# Designing a minibinder against dTTP/UTP pyrophosphatase

The target was dTTP/UTP pyrophosphatase from the Bacteroidota/Chlorobiota group.

Target sequence: MLGNLDKYQIILASNSPRRKELMSGLGVDYVVRTLPDVDESYPADLAGAEIPEYISREKADAYRSIMQPGELLITADTIVWLDGKVLGKPEGREGAVEMLRSLSGKSHQVFTGVCLTTTEWQKSFTAASDVEFDVLSEEEIRYYVDKYQPMDKAGAYGVQEWIGYIGVKSISGSFYNIMGLPIQKLYGELKKL

Starting binder sequence: DEILLKFELADQLFQLVVKHKDKLSPEELEEFLEFHEKIMKNEATAEEIQQYIIRIQNIIDSN

Backbone model:
Amino acid sequence: MLGNLDKYQIILASNSPRRKELMSGLGVDYVVRTLPDVDESYPADLAGAEIPEYISREKADAYRSIMQPGELLITADTIVWLDGKVLGKPEGREGAVEMLRSLSGKSHQVFTGVCLTTTEWQKSFTAASDVEFDVLSEEEIRYYVDKYQPMDKAGAYGVQEWIGYIGVKSISGSFYNIMGLPIQKLYGELKKL
Amino acid sequence: DEILLKFELADQLFQLVVKHKDKLSPEELEEFLEFHEKIMKNEATAEEIQQYIIRIQNIIDSN
Repeated sequence: MLGNLDKYQIILASNSPRRKELMSGLGVDYVVRTLPDVDESYPADLAGAEIPEYISREKADAYRSIMQPGELLITADTIVWLDGKVLGKPEGREGAVEMLRSLSGKSHQVFTGVCLTTTEWQKSFTAASDVEFDVLSEEEIRYYVDKYQPMDKAGAYGVQEWIGYIGVKSISGSFYNIMGLPIQKLYGELKKL
Repeated sequence: DEILLKFELADQLFQLVVKHKDKLSPEELEEFLEFHEKIMKNEATAEEIQQYIIRIQNIIDSN
């Protein structure tokens, strides 16, 4: 369906299972390529969507020296934004429980930055989703953490999992963005190439 | 464009279910989770997703 991309070898620069699953939904052939020790720091004066857009570009820049003509690199970064702060991956089981307590009964934003890079050009974009949690009981938090092991996820949750159906009160924007890749917006950008 | 339509309909369905989960039975929620997994595996058509949205809307309107 995206025949205009036949001229590219598409590279997803992510090992995230969620991003691989979403990328596969586009119906295009791609390969995964990641580099170790890519710097993900960002200037302290960035806020909200600026942060993952910057990081997605920074990730892409780490690959520039090994890219070949004809390659289309896709990098992405996703943050959970609560009360003006980035929530990262929790530290262990207890960290995940505490992080979910902090999200309980509140609204937060999920911002994803995506960067498309070739040897000749680069462009980036962002997507935002709002997520409102119900008040989560201690039992619900412990059940989710113990069963789903969300320690590898920013904000200590995956919206596609049990907690998204029982613990989320409302969503504005795409749930795919919350999972880590704004697939509709990405599809739209890929069509333009 | 069928791919973009599928993703947009899937978002609509997910948002509808989340917003009205208290009007769905545990069995209806489990059925939705199974269907959503089919969407994620690219095993559902846009038409199938649209029909599911209609079914969910009817349940919501009845409760």

All structures were generated by a model, and the effects on binding were predicted from them rather than measured.

## Helix 1 and the end of helix 2

The first candidate, Q15K in the binder's helix 1, was predicted to impair binding. Lysine kept glutamine's hydrogen bond to the backbone of target G173, but nearby binder D11 lost its hydrogen bonds to target S174 and Q184, so the cost may have been indirect. The starting design remained the parent, the best design so far.

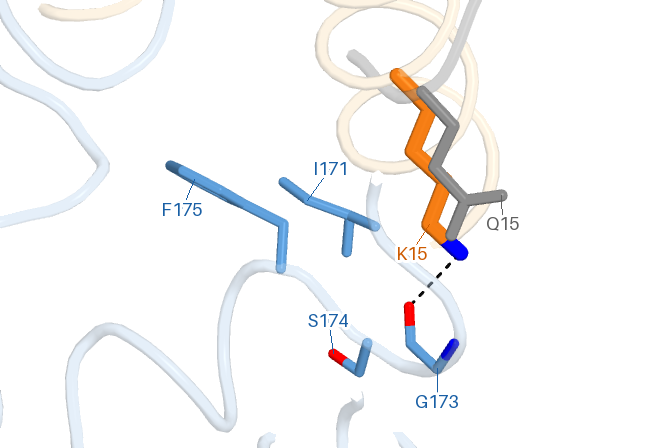
Q15K beside target I171, G173, S174 and F175, with the old side chain gray, the new one orange and target residues blue. Only one of the repeated predictions is pictured each time, with dashes for its possible hydrogen bonds; some don't hold up in repeat predictions, and the text doesn't count them.

F7R and K21E, both in helix 1, together had a strongly negative predicted effect. In the parent, F7 lay against a largely nonpolar patch formed by target G25, L26, Y176, I183 and Q184, while K21 made a salt bridge to target D134 and a hydrogen bond to the backbone of target V168. The candidate could not be placed reliably. Burying a charge or facing an aspartate with another acid could each have been responsible.

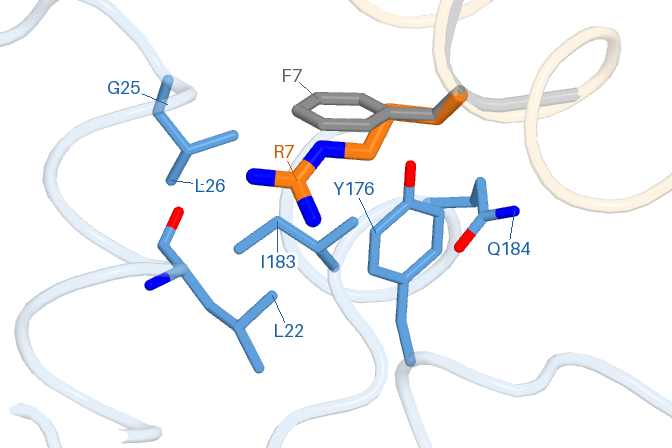
F7R, laid onto the parent's pose, among target L26, Y176, I183 and Q184.

Combining D11V in helix 1 with M40R in helix 2 was also expected to hurt badly, and gave no dependable binding geometry. Valine could not replace D11's hydrogen bonds to target S174, Q184 and the F175 backbone. Arginine put a charge where M40 had nestled against target F175, Y176 and M179. Either change might explain the result.

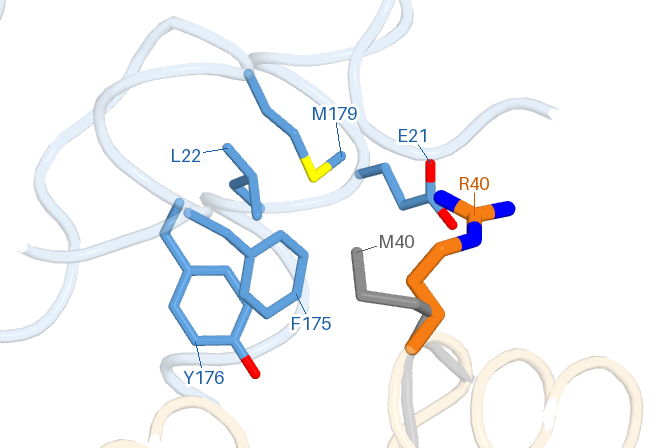
M40R, overlaid on the parent's pose, near target F175, Y176 and M179.

K21W alone was predicted to be highly deleterious, leaving the binder's placement uncertain. Tryptophan is bulky and uncharged, so the result suggested that lysine's pairing with target D134 and the V168 backbone was an anchor.

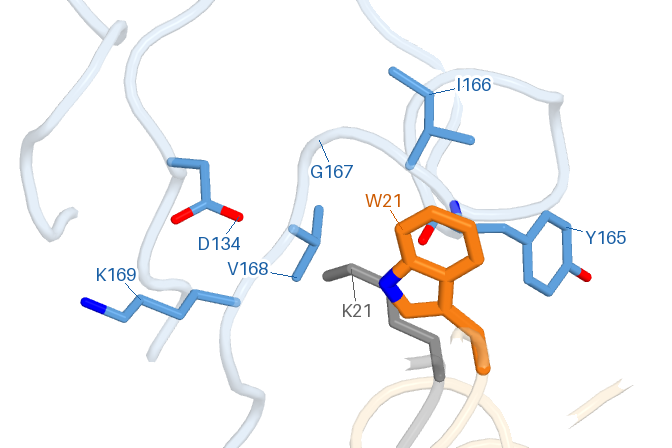
K21W near target D134, I166 and V168.

The candidate carrying F7L and Q15M was expected to be a weaker binder. Leucine still reached target Y176, I183 and Q184, but contact with target G25 and L26 was lost, as was a backbone hydrogen bond to Q184. Methionine gave up the hydrogen bond to target G173 and only grazed the surface. Both losses plausibly contributed.

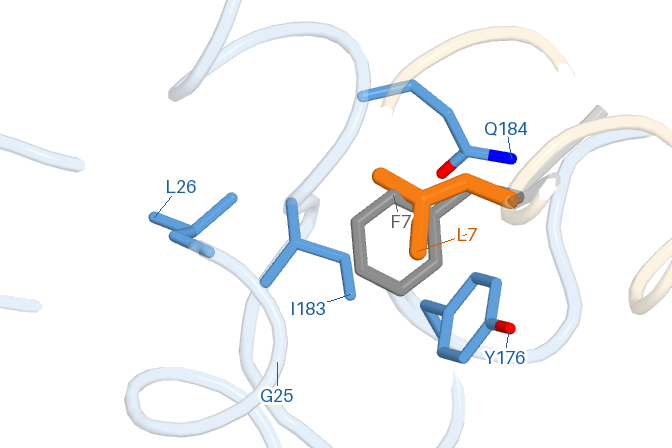
F7L with target G25, L26, Y176, I183 and Q184.

M40L in helix 2, together with A44K in the following loop, was predicted to improve binding. Leucine kept the hydrophobic contact with target F175 and M179, though not Y176, and neither residue at position 44 engaged the target consistently. These contacts did not explain the gain. Both substitutions entered the parent.

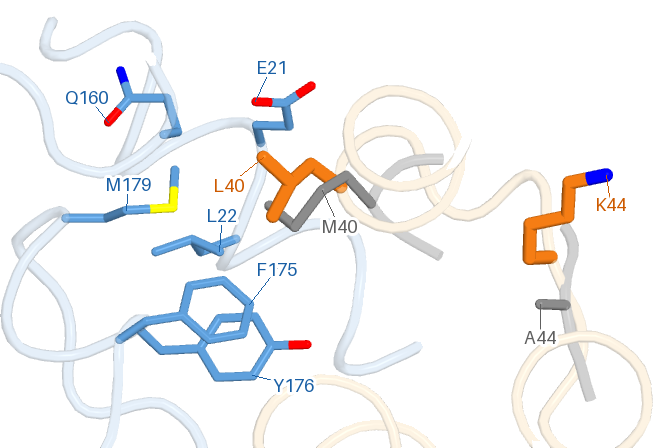
M40L and A44K with target Q160, F175, Y176 and M179.

## The N-terminal half of helix 1

The predicted effect of L4G was negative. Leucine had rested against target Q184 and Y187, whereas glycine only brushed Y187. Lost packing, perhaps with a less stable helix, was the likely cause, and L4 stayed.

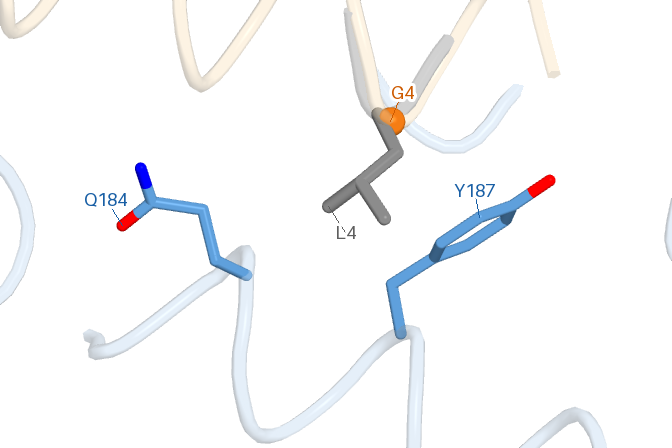
L4G beside target Q184 and Y187.

A10G was predicted to be beneficial and was carried forward. Alanine had touched target F175 and Y176, while glycine hardly reached Y176. Elsewhere, binder F7 gained a backbone hydrogen bond to target Y176, binder F14 met target G164, and target L26 contacted binder I3 instead of F7. Removing the methyl group may have let the helix settle more closely over the target's aromatic rings.

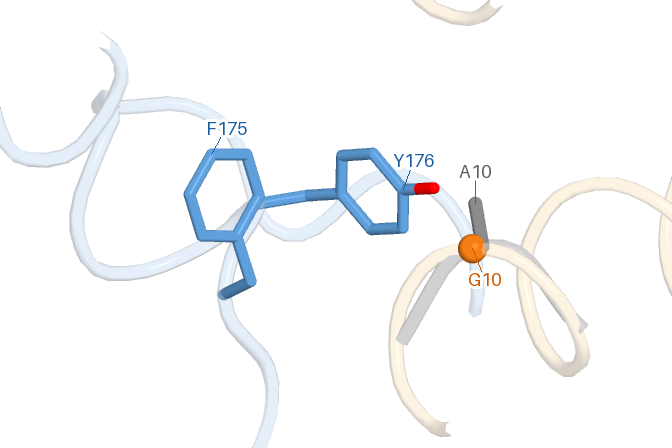
A10G beside target F175 and Y176.

## Polar contacts along both helices

K41G, at the end of helix 2, was predicted to be neutral and was not kept. Lysine and glycine both made only marginal contact with target E21, so there was apparently little to lose.

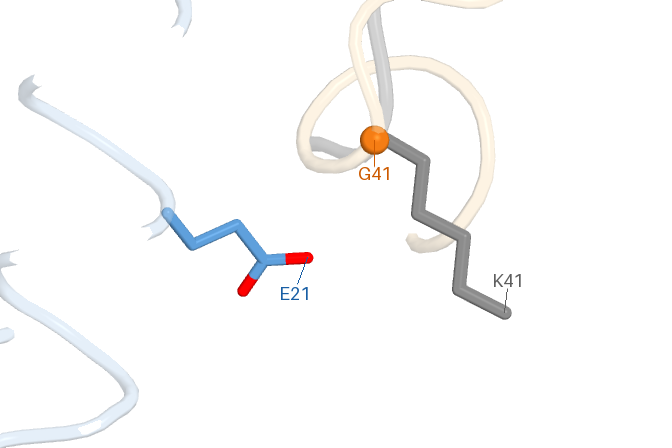
K41G near target E21.

K21H was predicted to impair binding severely. The parent's lysine paired with target D134 and donated hydrogen bonds to the backbones of target I166 and V168; with histidine, no reliable complex emerged. Like the tryptophan and glutamate candidates, this one pointed to a need for lysine's reach and positive charge.

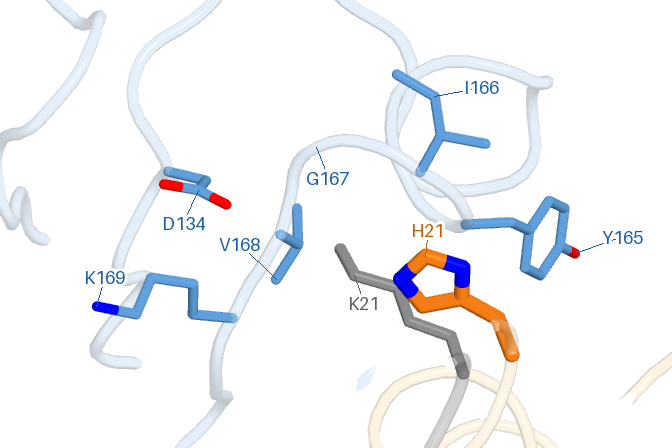
K21H near target D134, I166 and V168.

The helix 2 pair L29K and K41Y was expected neither to help nor to hurt. Tyrosine leaned on target E21 and hydrogen-bonded to it, but position 29 lost contact with target Y165, and binder F7 lost its backbone hydrogen bond to target Y176. Gains and losses may have cancelled, or all been minor. The parent was unchanged.

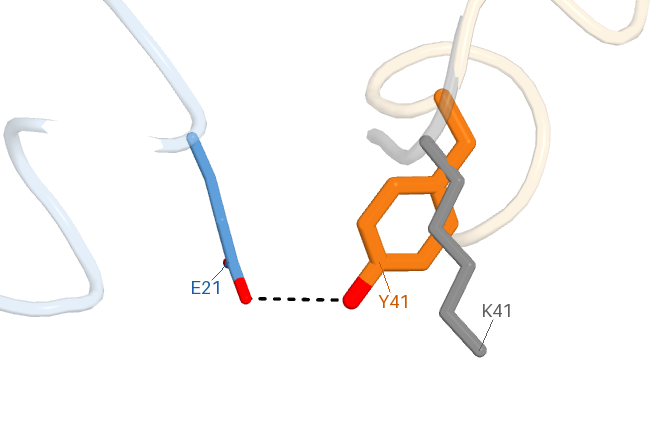
K41Y near target E21.

Q15R had a neutral predicted effect and was not adopted. Glutamine in this parent lay against target I171; arginine did too, and added a hydrogen bond to the backbone of target G173. Positive charge alone therefore seemed a poor explanation for the Q15K result, although the parents differed.

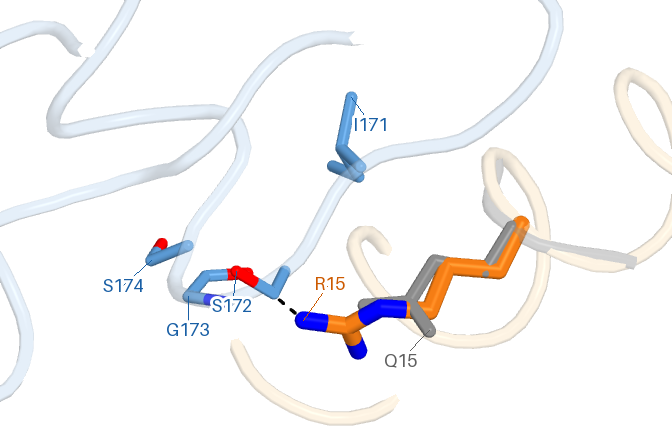
Q15R alongside target I171, S172, G173 and S174.

## Helix 2 and the adjoining loop

With L33E in helix 2 and N42H in the loop, the next candidate was expected to be a stronger binder, and it became the parent. Asparagine had made no lasting contact, whereas histidine sat against target S24 and G25 and hydrogen-bonded to the backbones of target E21 and G25. Glutamate preserved leucine's contact with target Y165, which binder H36 now also leaned on, while binder V18 lost touch with target V168 and K169. The new loop contacts offered a plausible explanation, but neither substitution was tried alone.

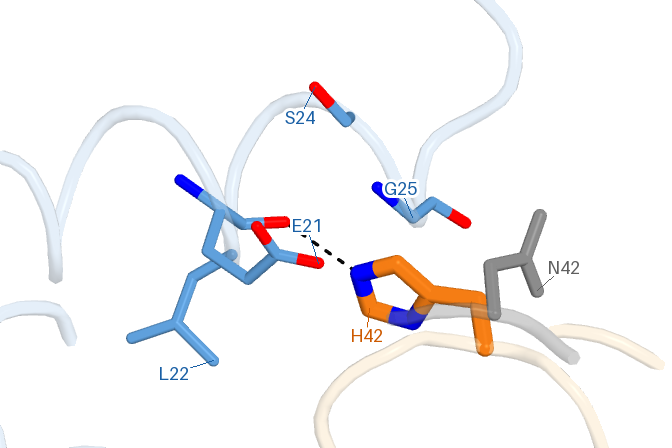
N42H beside target E21, L22, S24 and G25.

E37D was predicted to leave binding about the same and was set aside. Both acids only skimmed target Y165, so side-chain length probably mattered little here.

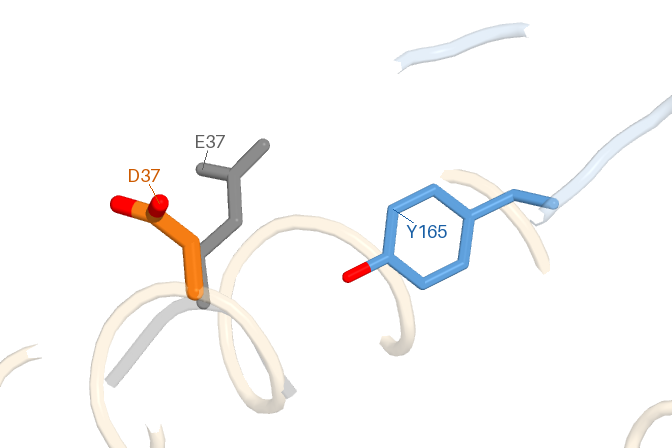
E37D near target Y165.

K41A was likewise predicted to be neutral, and lysine stayed. Contact with target E21 remained faint, consistent with the tolerance already seen at this position.

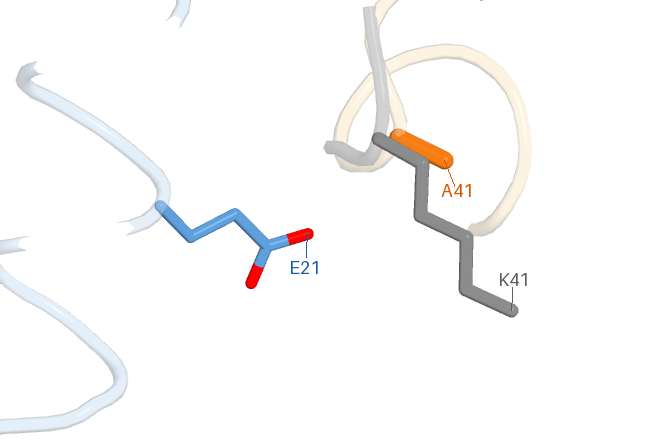
K41A near target E21.

Pairing H36F with K41A also made little predicted difference, and the parent stood. Phenylalanine kept histidine's contact with target F175 but lost both the hydrogen bond and the packing with target Y165. Since K41A alone was neutral, either ring appeared adequate at position 36.

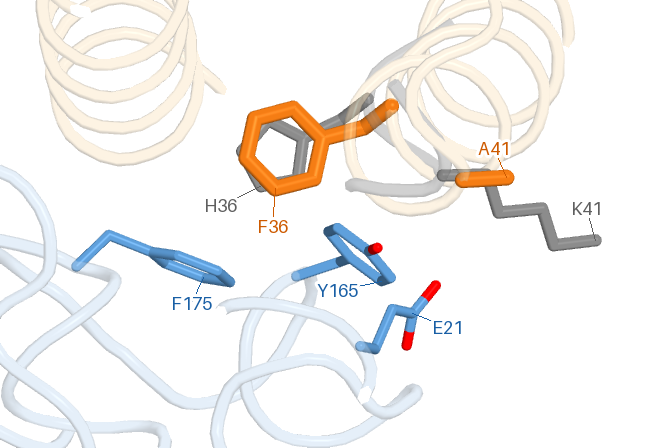
H36F and K41A with target E21, Y165 and F175.

## The first turns of helix 1

I3T and K6R together were predicted to be neutral and were not retained. Threonine still touched target L26 and Y187 but no longer target M1. Lysine had only glanced off target Y176, whereas arginine hydrogen-bonded to the backbone of target G25, possibly offsetting that loss.

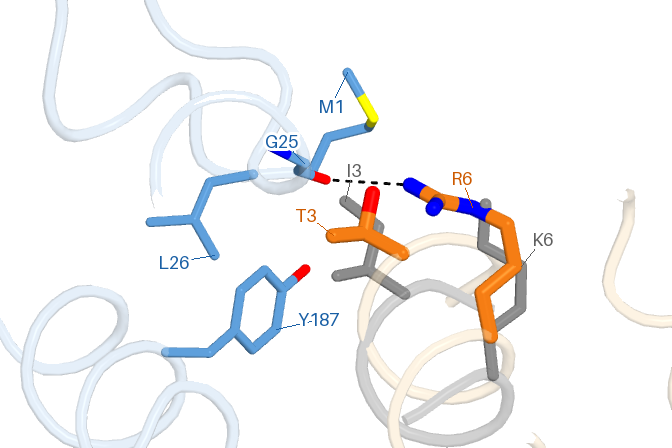
I3T and K6R with target M1, G25, L26 and Y187.

## The whole interface

The best design overall carried A10G, L33E, M40L, N42H and A44K. Its interface was modelled with confidence, and it was expected to be a far stronger binder than the starting design.

Final binder sequence: DEILLKFELGDQLFQLVVKHKDKLSPEELEEFEEFHEKILKHEKTAEEIQQYIIRIQNIIDSN

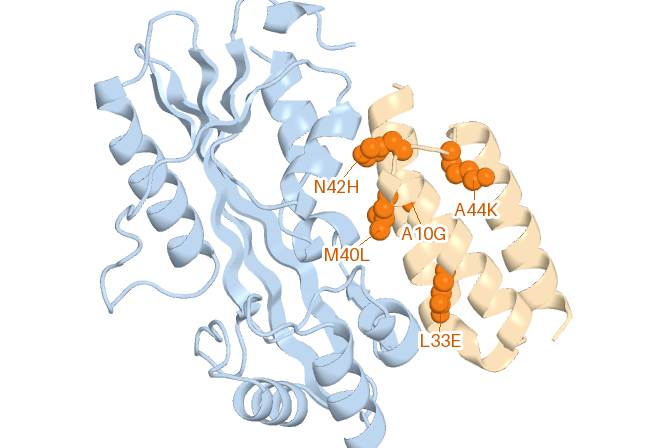
The final complex, with the target pale blue, the binder pale orange and side chains that differ from the start as orange spheres.

The predictions favored a binder that covered the target's nonpolar surface. Binder L4 lay on target Q184 and Y187, the large ring of binder F7 on target Y176 and I183, and binder L40 on target F175 and M179. Binder F14, which was never varied, and a ring at position 36 also met target F175. Glycine was preferred to alanine at position 10, opposite target Y176.

Among polar contacts, the clearest preference was for lysine at position 21, reaching target D134 and nearby backbone. The favored design also kept D11 bonded to target S174, F175 and Q184, and placed H42 against the target helix around G25, although these positions were only changed alongside others. Positions 37 and 41 tolerated the substitutions tried.

The predictions argued against replacing K21, removing the side chain of L4 or putting lysine at position 15. Less directly, the paired substitutions cautioned against shrinking F7, making position 11 nonpolar, or introducing charge at positions 7 and 40.